Q: The target is sporulation initiation phosphotransferase F: MYDTILCIDDDPIALLLCKKVITRFDFSKEIVTAQNGEEALQYFNGIKYATAAIKKKPQLIFLDLNMPVMGGWEFLDHFIERDYNQFNTIPVVVLSSTIDPQDVEKSKEYPIIIDFLSKPITIDILNYLSEKILKNK

The starting nanobody, numbered sequentially along its chain, is: EVQLLESGGGEVQPGGSLRLSCAASGFTFSDYIMSWYRQAPGKQREWVSVIIDEDDTEYAESVKGRFTISRDNAKNTLYLQMSSLRAEDTAVYYCAKGRKRGTTRPDYWGQGTLVTVKP

Computed backbone of the complex, before any changes:
Amino acid sequence: MYDTILCIDDDPIALLLCKKVITRFDFSKEIVTAQNGEEALQYFNGIKYATAAIKKKPQLIFLDLNMPVMGGWEFLDHFIERDYNQFNTIPVVVLSSTIDPQDVEKSKEYPIIIDFLSKPITIDILNYLSEKILKNK
Amino acid sequence: EVQLLESGGGEVQPGGSLRLSCAASGFTFSDYIMSWYRQAPGKQREWVSVIIDEDDTEYAESVKGRFTISRDNAKNTLYLQMSSLRAEDTAVYYCAKGRKRGTTRPDYWGQGTLVTVKP
């Protein structure tokens, strides 16, 4: 069971579904949400600069790619830079409503992306991720 | 043909209550996620609430505790009970239909019903 997971998706309904499945499977104690890449970076900045004393470092990120303001690829481009070195080893799972081969190929350029999966997340997907992460230790 | 017909909007004083309804037709109502969005003049449309099943609901922080979403699958009707209304709740309210698989972003919208909160 994780302590804290971050779900990044601009669709509040997708976030609701994600939170419900994670809770039903007891996959994490706490689920933090962000509605775009900018909000996600602001969450990490709150931890980094101690401006939000009770925020916890996420242990896993679920990331949607297509979001207004700052999409998933732009978020990743910022997140892998030195300003986020204390965080940019957190594994990322990309969630997409369709599996676009160009997006899958691009995801290989980001070592922190451990998988590219379809929405909605399911209990079977969470079980698969649990086994995959354990297997890679 | 999918149709979503909102009703129940109107003018109300601050602190008042309204109940919005959305009559749905042209699809199997119980198979879909239903939601409410609103758009104030000069602003982008924003999510208000969603209902997956009768007990699976969520609300935008700005309306939590004041609004209640519900659905009657036998009547193909979505509801939004609004209470403790404030001036910032003034908007056109839209009923929206979304899928449970793939993208959950709405794939069909009603024409909207106007709610005006005025002293």
């Amino acid at each position: 069971m994780y302590d804290t997971i971050l779900c990044i998706d601009d669709d509040p309904i997708a976030l609701l579904l994600c939170k419900k499945v994670i809770t039903r499977f007891d996959f994490s104690k706490e689920i933090v949400t962000a509605q775009n890449g900018e909000e996600a970076l602001q969450y990490f900045n709150g931890i980094k600069y101690a401006t939000a004393a009770i925020k916890k470092k996420p242990q896993l990120i679920f990331l949607d790619l297509n979001m207004p303001v700052m999409g998933g690829w732009e978020f990743l481009d910022h997140f892998i830079e030195r300003d986020y070195n204390q965080f940019n080893t957190i594994p990322v799972v990309v969630l997409s409503s369709t599996i676009d081969p160009q997006d899958v190929e691009k995801s290989k350029e980001y070592p922190i992306i451990i998988d590219f999966l379809s929405k909605p997340i399911t209990i079977d997907i969470l079980n698969y991720l649990s086994e995959k992460i354990l297997k890679n230790k | 043909e999918v149709q979503l017909l909102e009703s129940g909007g109107g003018e109300v004083q601050p602190g008042g209550s309204l109940r919005l309804s959305c009559a749905a037709s042209g699809f199997t109502f119980s198979d879909y996620i239903m939601s409410w969005y609103r758009q104030a003049p000069g602003k982008q449309r924003e999510w208000v609430s969603v209902i997956i099943d009768e007990d699976d609901t969520e609300y935008a922080e700005s309306v939590k505790g004041r609004f209640t979403i519900s659905r009657d699958n036998a009547k193909n009707t979505l509801y939004l009970q609004m209470s403790s209304l404030r001036a910032e709740d003034t908007a056109v309210y839209y009923c929206a239909k979304g899928r449970k698989r793939g993208t959950t972003r709405p794939d069909y919208w009603g024409q909207g019903t106007l709610v005006t909160v005025k002293p």

All structures and binding effects here are computed, not measured.

I'd welcome your opinion on whether I33H+I52F+E54D pushes the binder's affinity up or down.

A: Far down, by prediction. In the starting binder, Ile33 in CDR1 rests against target Ile13, Ile52 in CDR2 meets target Leu16, Leu17 and Lys20, and Glu54 has no stable partner. The mutant cannot be placed reliably on the target, and this comparison singles out no one mutation. The start remains the incumbent.

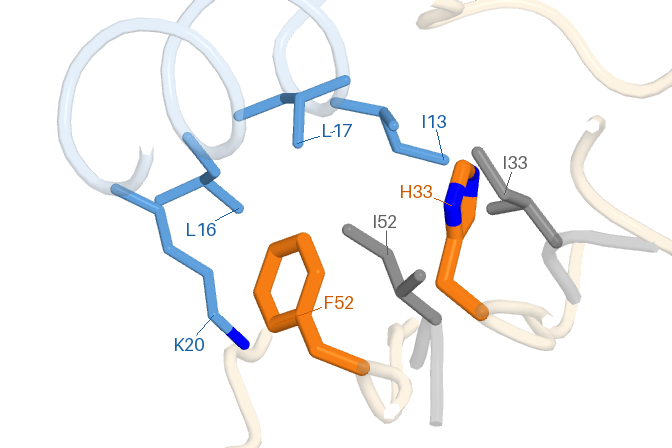
I52F and I33H beside target Ile13, Leu16, Leu17 and Lys20, with old side chains gray, new ones orange and target residues blue. These views use one predicted model apiece and draw its polar contacts as dashes; the text counts only contacts that most of the models share.

Q: I52F+E54D+R99E: good idea or bad idea for binding?

A: Good idea; predicted affinity rises. Binder Phe52 keeps target Leu17 and Lys20 and trades Leu16 for Ile13. Binder Asp54 forms salt bridges with target Lys20 and Arg24, which the longer glutamate does not. The binder's framework also joins in, with Tyr37 reaching target Ile13 and Trp47 adding target Ile13 and Leu16. Binder position 99 holds no contact before or after.

An aromatic ring on the hydrophobic helix and an acid beside its basic residues plausibly explain the gain, though neither is isolated here. All three mutations carry forward.

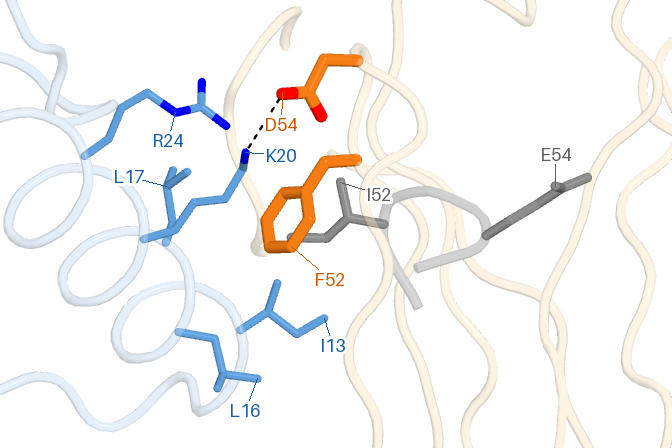
I52F and E54D with target Ile13, Leu16, Leu17, Lys20 and Arg24.

Q: What consequence does S35G+V50I+D54Y+T103I have for binding?

A: Modelled binding becomes much weaker, and no dependable complex emerges. In the incumbent, Val50 sits against target Ile13, Ser35 grazes that same residue, and Thr103 brushes target Lys119 and Pro120. Tyrosine removes the charge behind the binder's Asp54 salt bridges, and a larger residue at 50 might crowd target Ile13, but these effects cannot be separated.

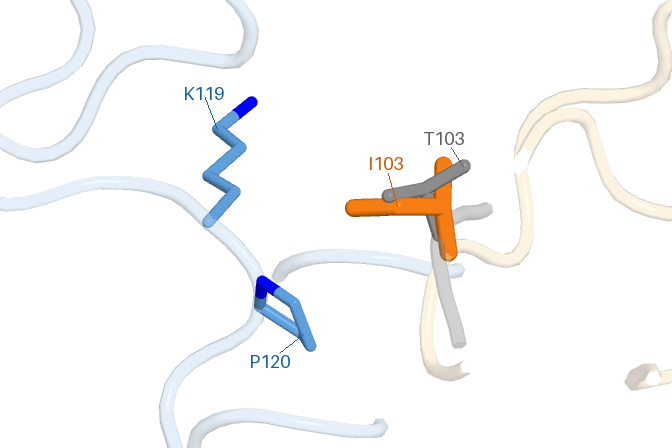
T103I near target Lys119 and Pro120.

Q: Tell me what D55G does to affinity for the target.

A: It lowers predicted affinity sharply, leaving no trustworthy bound arrangement. Binder Asp55 has no lasting contact with the target, so contacts don't explain this. Glycine may loosen the CDR2 turn that presents Phe52 and Asp54.

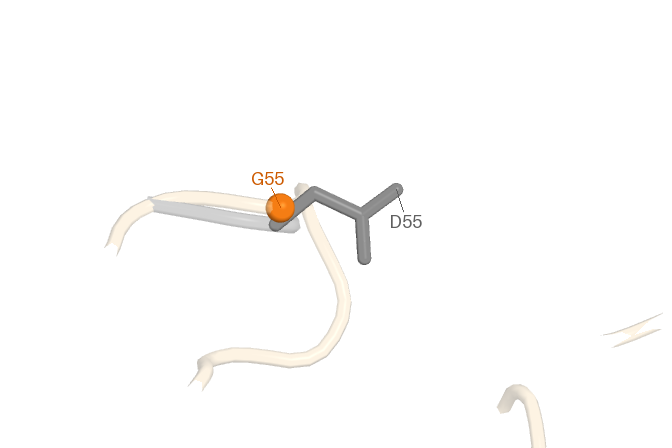
D55G laid onto the earlier design's pose, with no target residue close enough to draw.

Q: Is the I33H mutant worse at binding the target than the incumbent?

A: Yes, it is predicted to be far worse, with no clear docking position. Binder Ile33 no longer touches the target steadily in the incumbent, so perhaps it supports neighboring side chains in a way that the more polar histidine cannot. This mutation could also account for the first mutant's result.

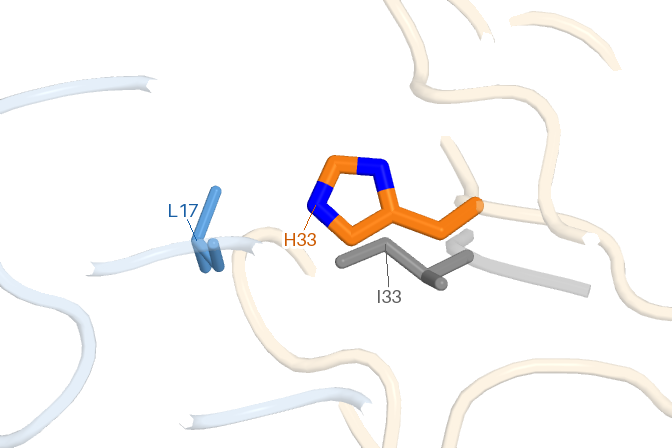
I33H near target Leu17.

Q: Is this a worse binder after R101P than the incumbent is?

A: No, it is expected to bind better. Neither arginine nor proline at this CDR3 position holds a target contact, but binder Phe52 now also meets target Leu16. The benefit looks indirect, possibly from proline restricting the loop to a useful shape. R101P joins the incumbent.

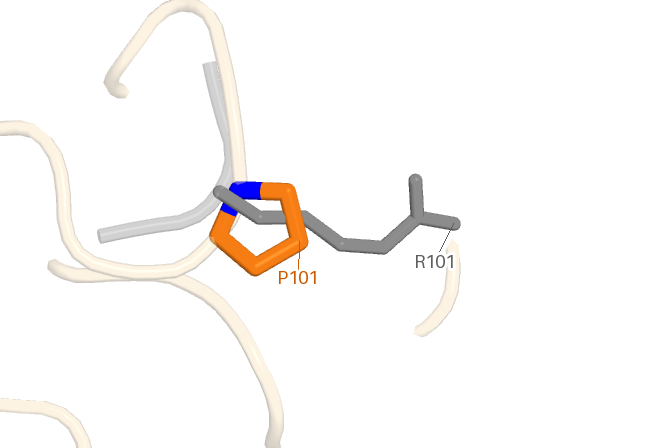
R101P, with no target residue near enough to show.

Q: Would you say R105N pushes affinity up or down?

A: Down, and steeply, in the prediction. Binder Arg105 makes salt bridges with target Asp9, Asp10 and Asp64, plus a backbone hydrogen bond to target Asp11, despite the like charge of target Lys119 nearby. The mutant has no reliable placement. Short, neutral asparagine presumably lacks both the reach and the charge for this acidic cluster.

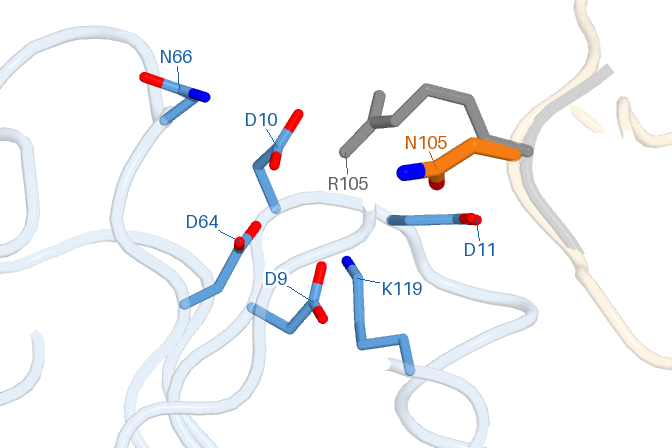
R105N among target Asp9, Asp10, Asp11, Asp64, Asn66 and Lys119.

Q: Is T104P a good idea or a bad one for binding?

A: A bad one; computed binding drops heavily, with no convincing complex. Binder Thr104 hydrogen-bonds to target Asp11 while nestling against target Ile13, Ala14 and Leu17. Proline has neither a hydroxyl nor a backbone NH to donate, and its ring may also distort the loop beside binder Arg105.

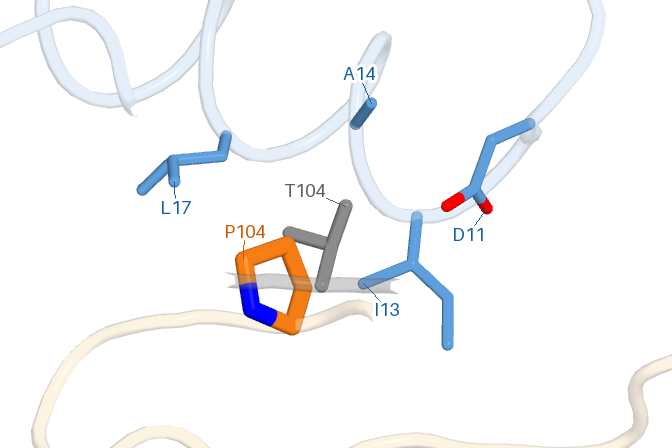
T104P with target Asp11, Ile13, Ala14 and Leu17.

Q: What follows for binding from F52I+D54E+T104S?

A: Predicted binding becomes far weaker, and the binder's placement is uncertain. Two mutations restore starting residues, giving up the ring that covers target Ile13, Leu16 and Leu17 and the aspartate that pairs with target Lys20 and Arg24. Serine keeps a hydroxyl at binder position 104 but loses threonine's methyl group. Any of the three could contribute.

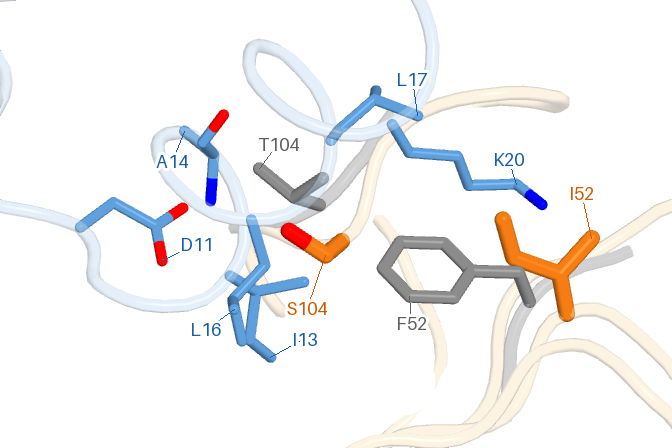
F52I and T104S laid onto the earlier design's pose, with target Asp11, Ile13, Ala14, Leu16, Leu17 and Lys20.

Q: Tell me how D54W affects affinity.

A: It leaves predicted affinity about the same. The salt bridges to target Lys20 and Arg24 go, but binder Trp54 lies against target Leu17 and Lys20, and binder Glu58 picks up packing and a salt bridge with that lysine. The gains seem to offset the loss. The incumbent keeps Asp54.

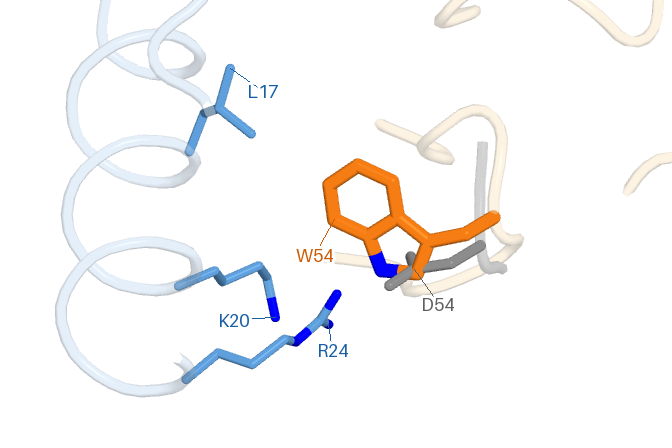
D54W beside target Leu17, Lys20 and Arg24.

Q: Does the F52L mutant bind less well than the incumbent?

A: Yes, much less well by prediction, with no settled pose. Binder Phe52 spans target Ile13, Leu16 and Leu17. Leucine is hydrophobic too, as is the original isoleucine, so this patch appears to reward the broad, flat ring in particular.

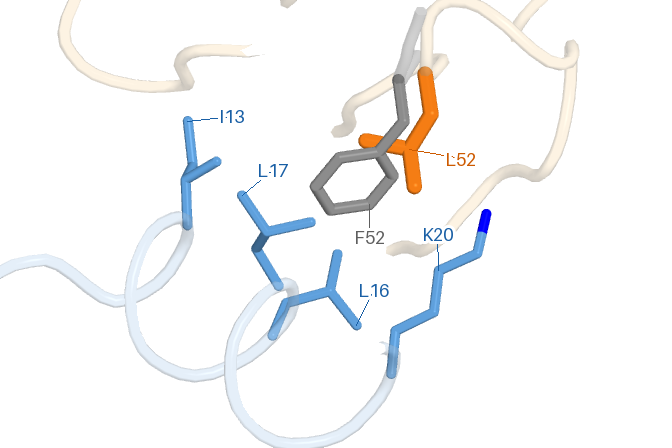
F52L with target Ile13, Leu16, Leu17 and Lys20.

Q: Is the binder worse after V50I+D54N+R105N?

A: Yes, modelled binding is far worse, and no credible complex forms. The asparagines remove the charges that pair with target Lys20 and Arg24 on one side and target Asp9, Asp10 and Asp64 on the other. R105N alone already causes a large loss, so this says little about V50I next to target Ile13, or about D54N.

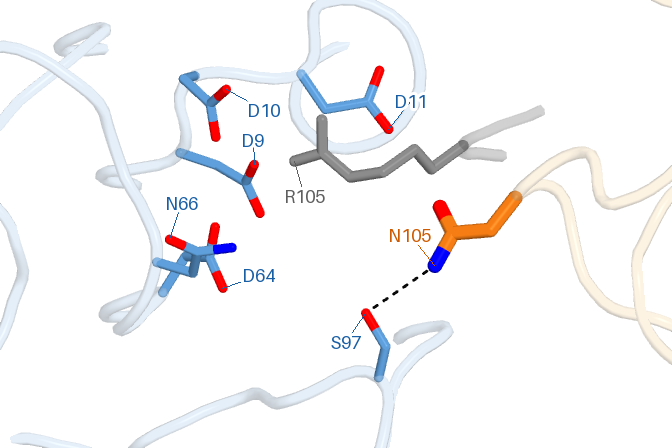
R105N with target Asp9, Asp10, Asp11, Asp64, Asn66 and Ser97.

Q: Which way do you expect T103M to push affinity?

A: Up, according to the prediction. Binder Thr103 leans only on target Pro120, whereas Met103 extends across target Ser97, Lys119 and Pro120. The longer, flexible side chain probably covers loop surface that threonine cannot reach. T103M is kept.

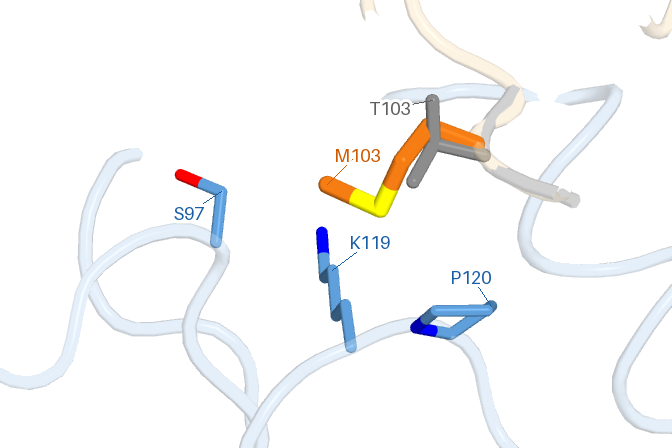
T103M beside target Ser97, Lys119 and Pro120.

Q: And D54L: good idea or bad?

A: Bad idea; predicted binding drops a long way. Binder Leu54 gives up both salt bridges and only skims target Arg24, although binder Glu58 again pairs with target Lys20. Unlike tryptophan, leucine gains no packing against target Leu17 and Lys20, which may be why the lost charge costs so much here. Asp54 stays.

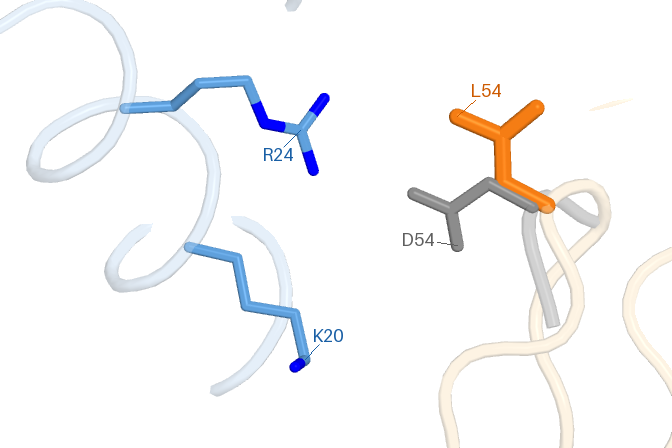
D54L near target Lys20 and Arg24.

Q: What consequence does F29L+S30G+G98P+K100R have for binding?

A: Computed binding becomes stronger. None of these CDR1 and CDR3 positions has a steady target contact beforehand. Afterward, binder Arg100 just brushes target Ser97, and binder Arg105 adds packing against target Asp11. Such small changes hardly explain the gain. Altered loop shape might, but no single mutation can take the credit. All four are kept.

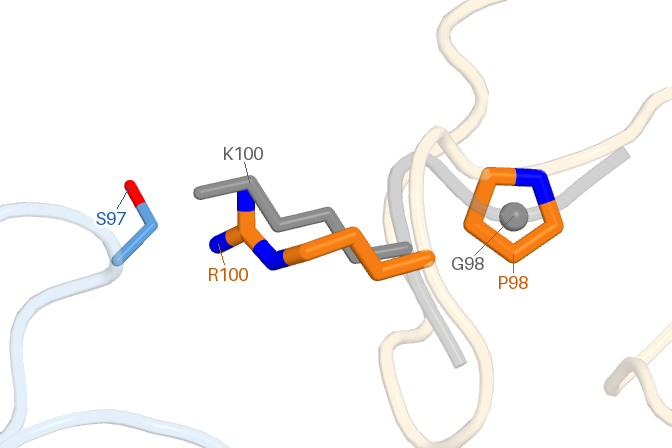
K100R and G98P with target Ser97.

Q: Which design comes out best overall?

A: The one carrying F29L+S30G+I52F+E54D+G98P+R99E+K100R+R101P+T103M. It is predicted to bind far better than the start, with a confidently modelled interface: EVQLLESGGGEVQPGGSLRLSCAASGFTLGDYIMSWYRQAPGKQREWVSVIFDDDDTEYAESVKGRFTISRDNAKNTLYLQMSSLRAEDTAVYYCAKPERPGMTRPDYWGQGTLVTVKP

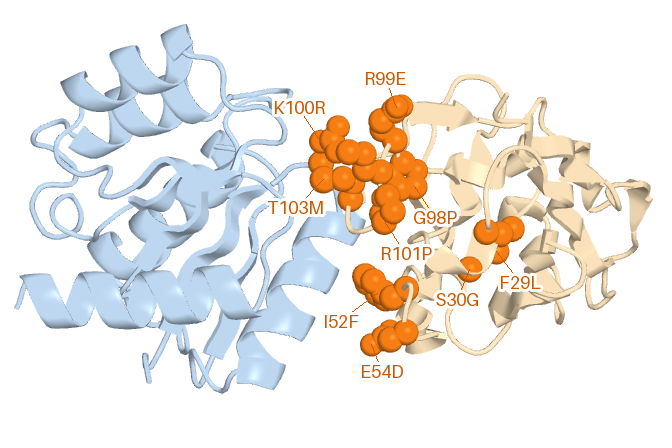
The whole final complex, with the target pale blue, the binder pale orange and side chains that differ from the start as orange spheres.

Q: What does this target want from a binder?

A: The predictions favor a hydrophobic center flanked by complementary charges. In the center, the target helix bearing Pro12, Ile13, Leu16 and Leu17 is covered by the binder's aromatic Phe52, together with Tyr37, Trp47, Val50 and Glu58.

On one flank, target Lys20 and Arg24 suit acids. Binder Asp54 pairs with both and Asp56 with the lysine, though tryptophan at 54 does about as well, apparently through packing. On the other flank, the target's aspartate cluster suits the long, positive binder Arg105. Beside it, the binder's Thr104 supplies both a hydrogen bond and packing, and its Met103 reaches the target loops around Ser97 and Pro120. Proline at binder position 101 is favored without any steady contact.

The predictions argue against asparagine at binder position 105, proline at 104 and leucine at 52 or 54. They also disfavor histidine at 33 and glycine at 55, so a residue with no steady target contact is not necessarily free to change.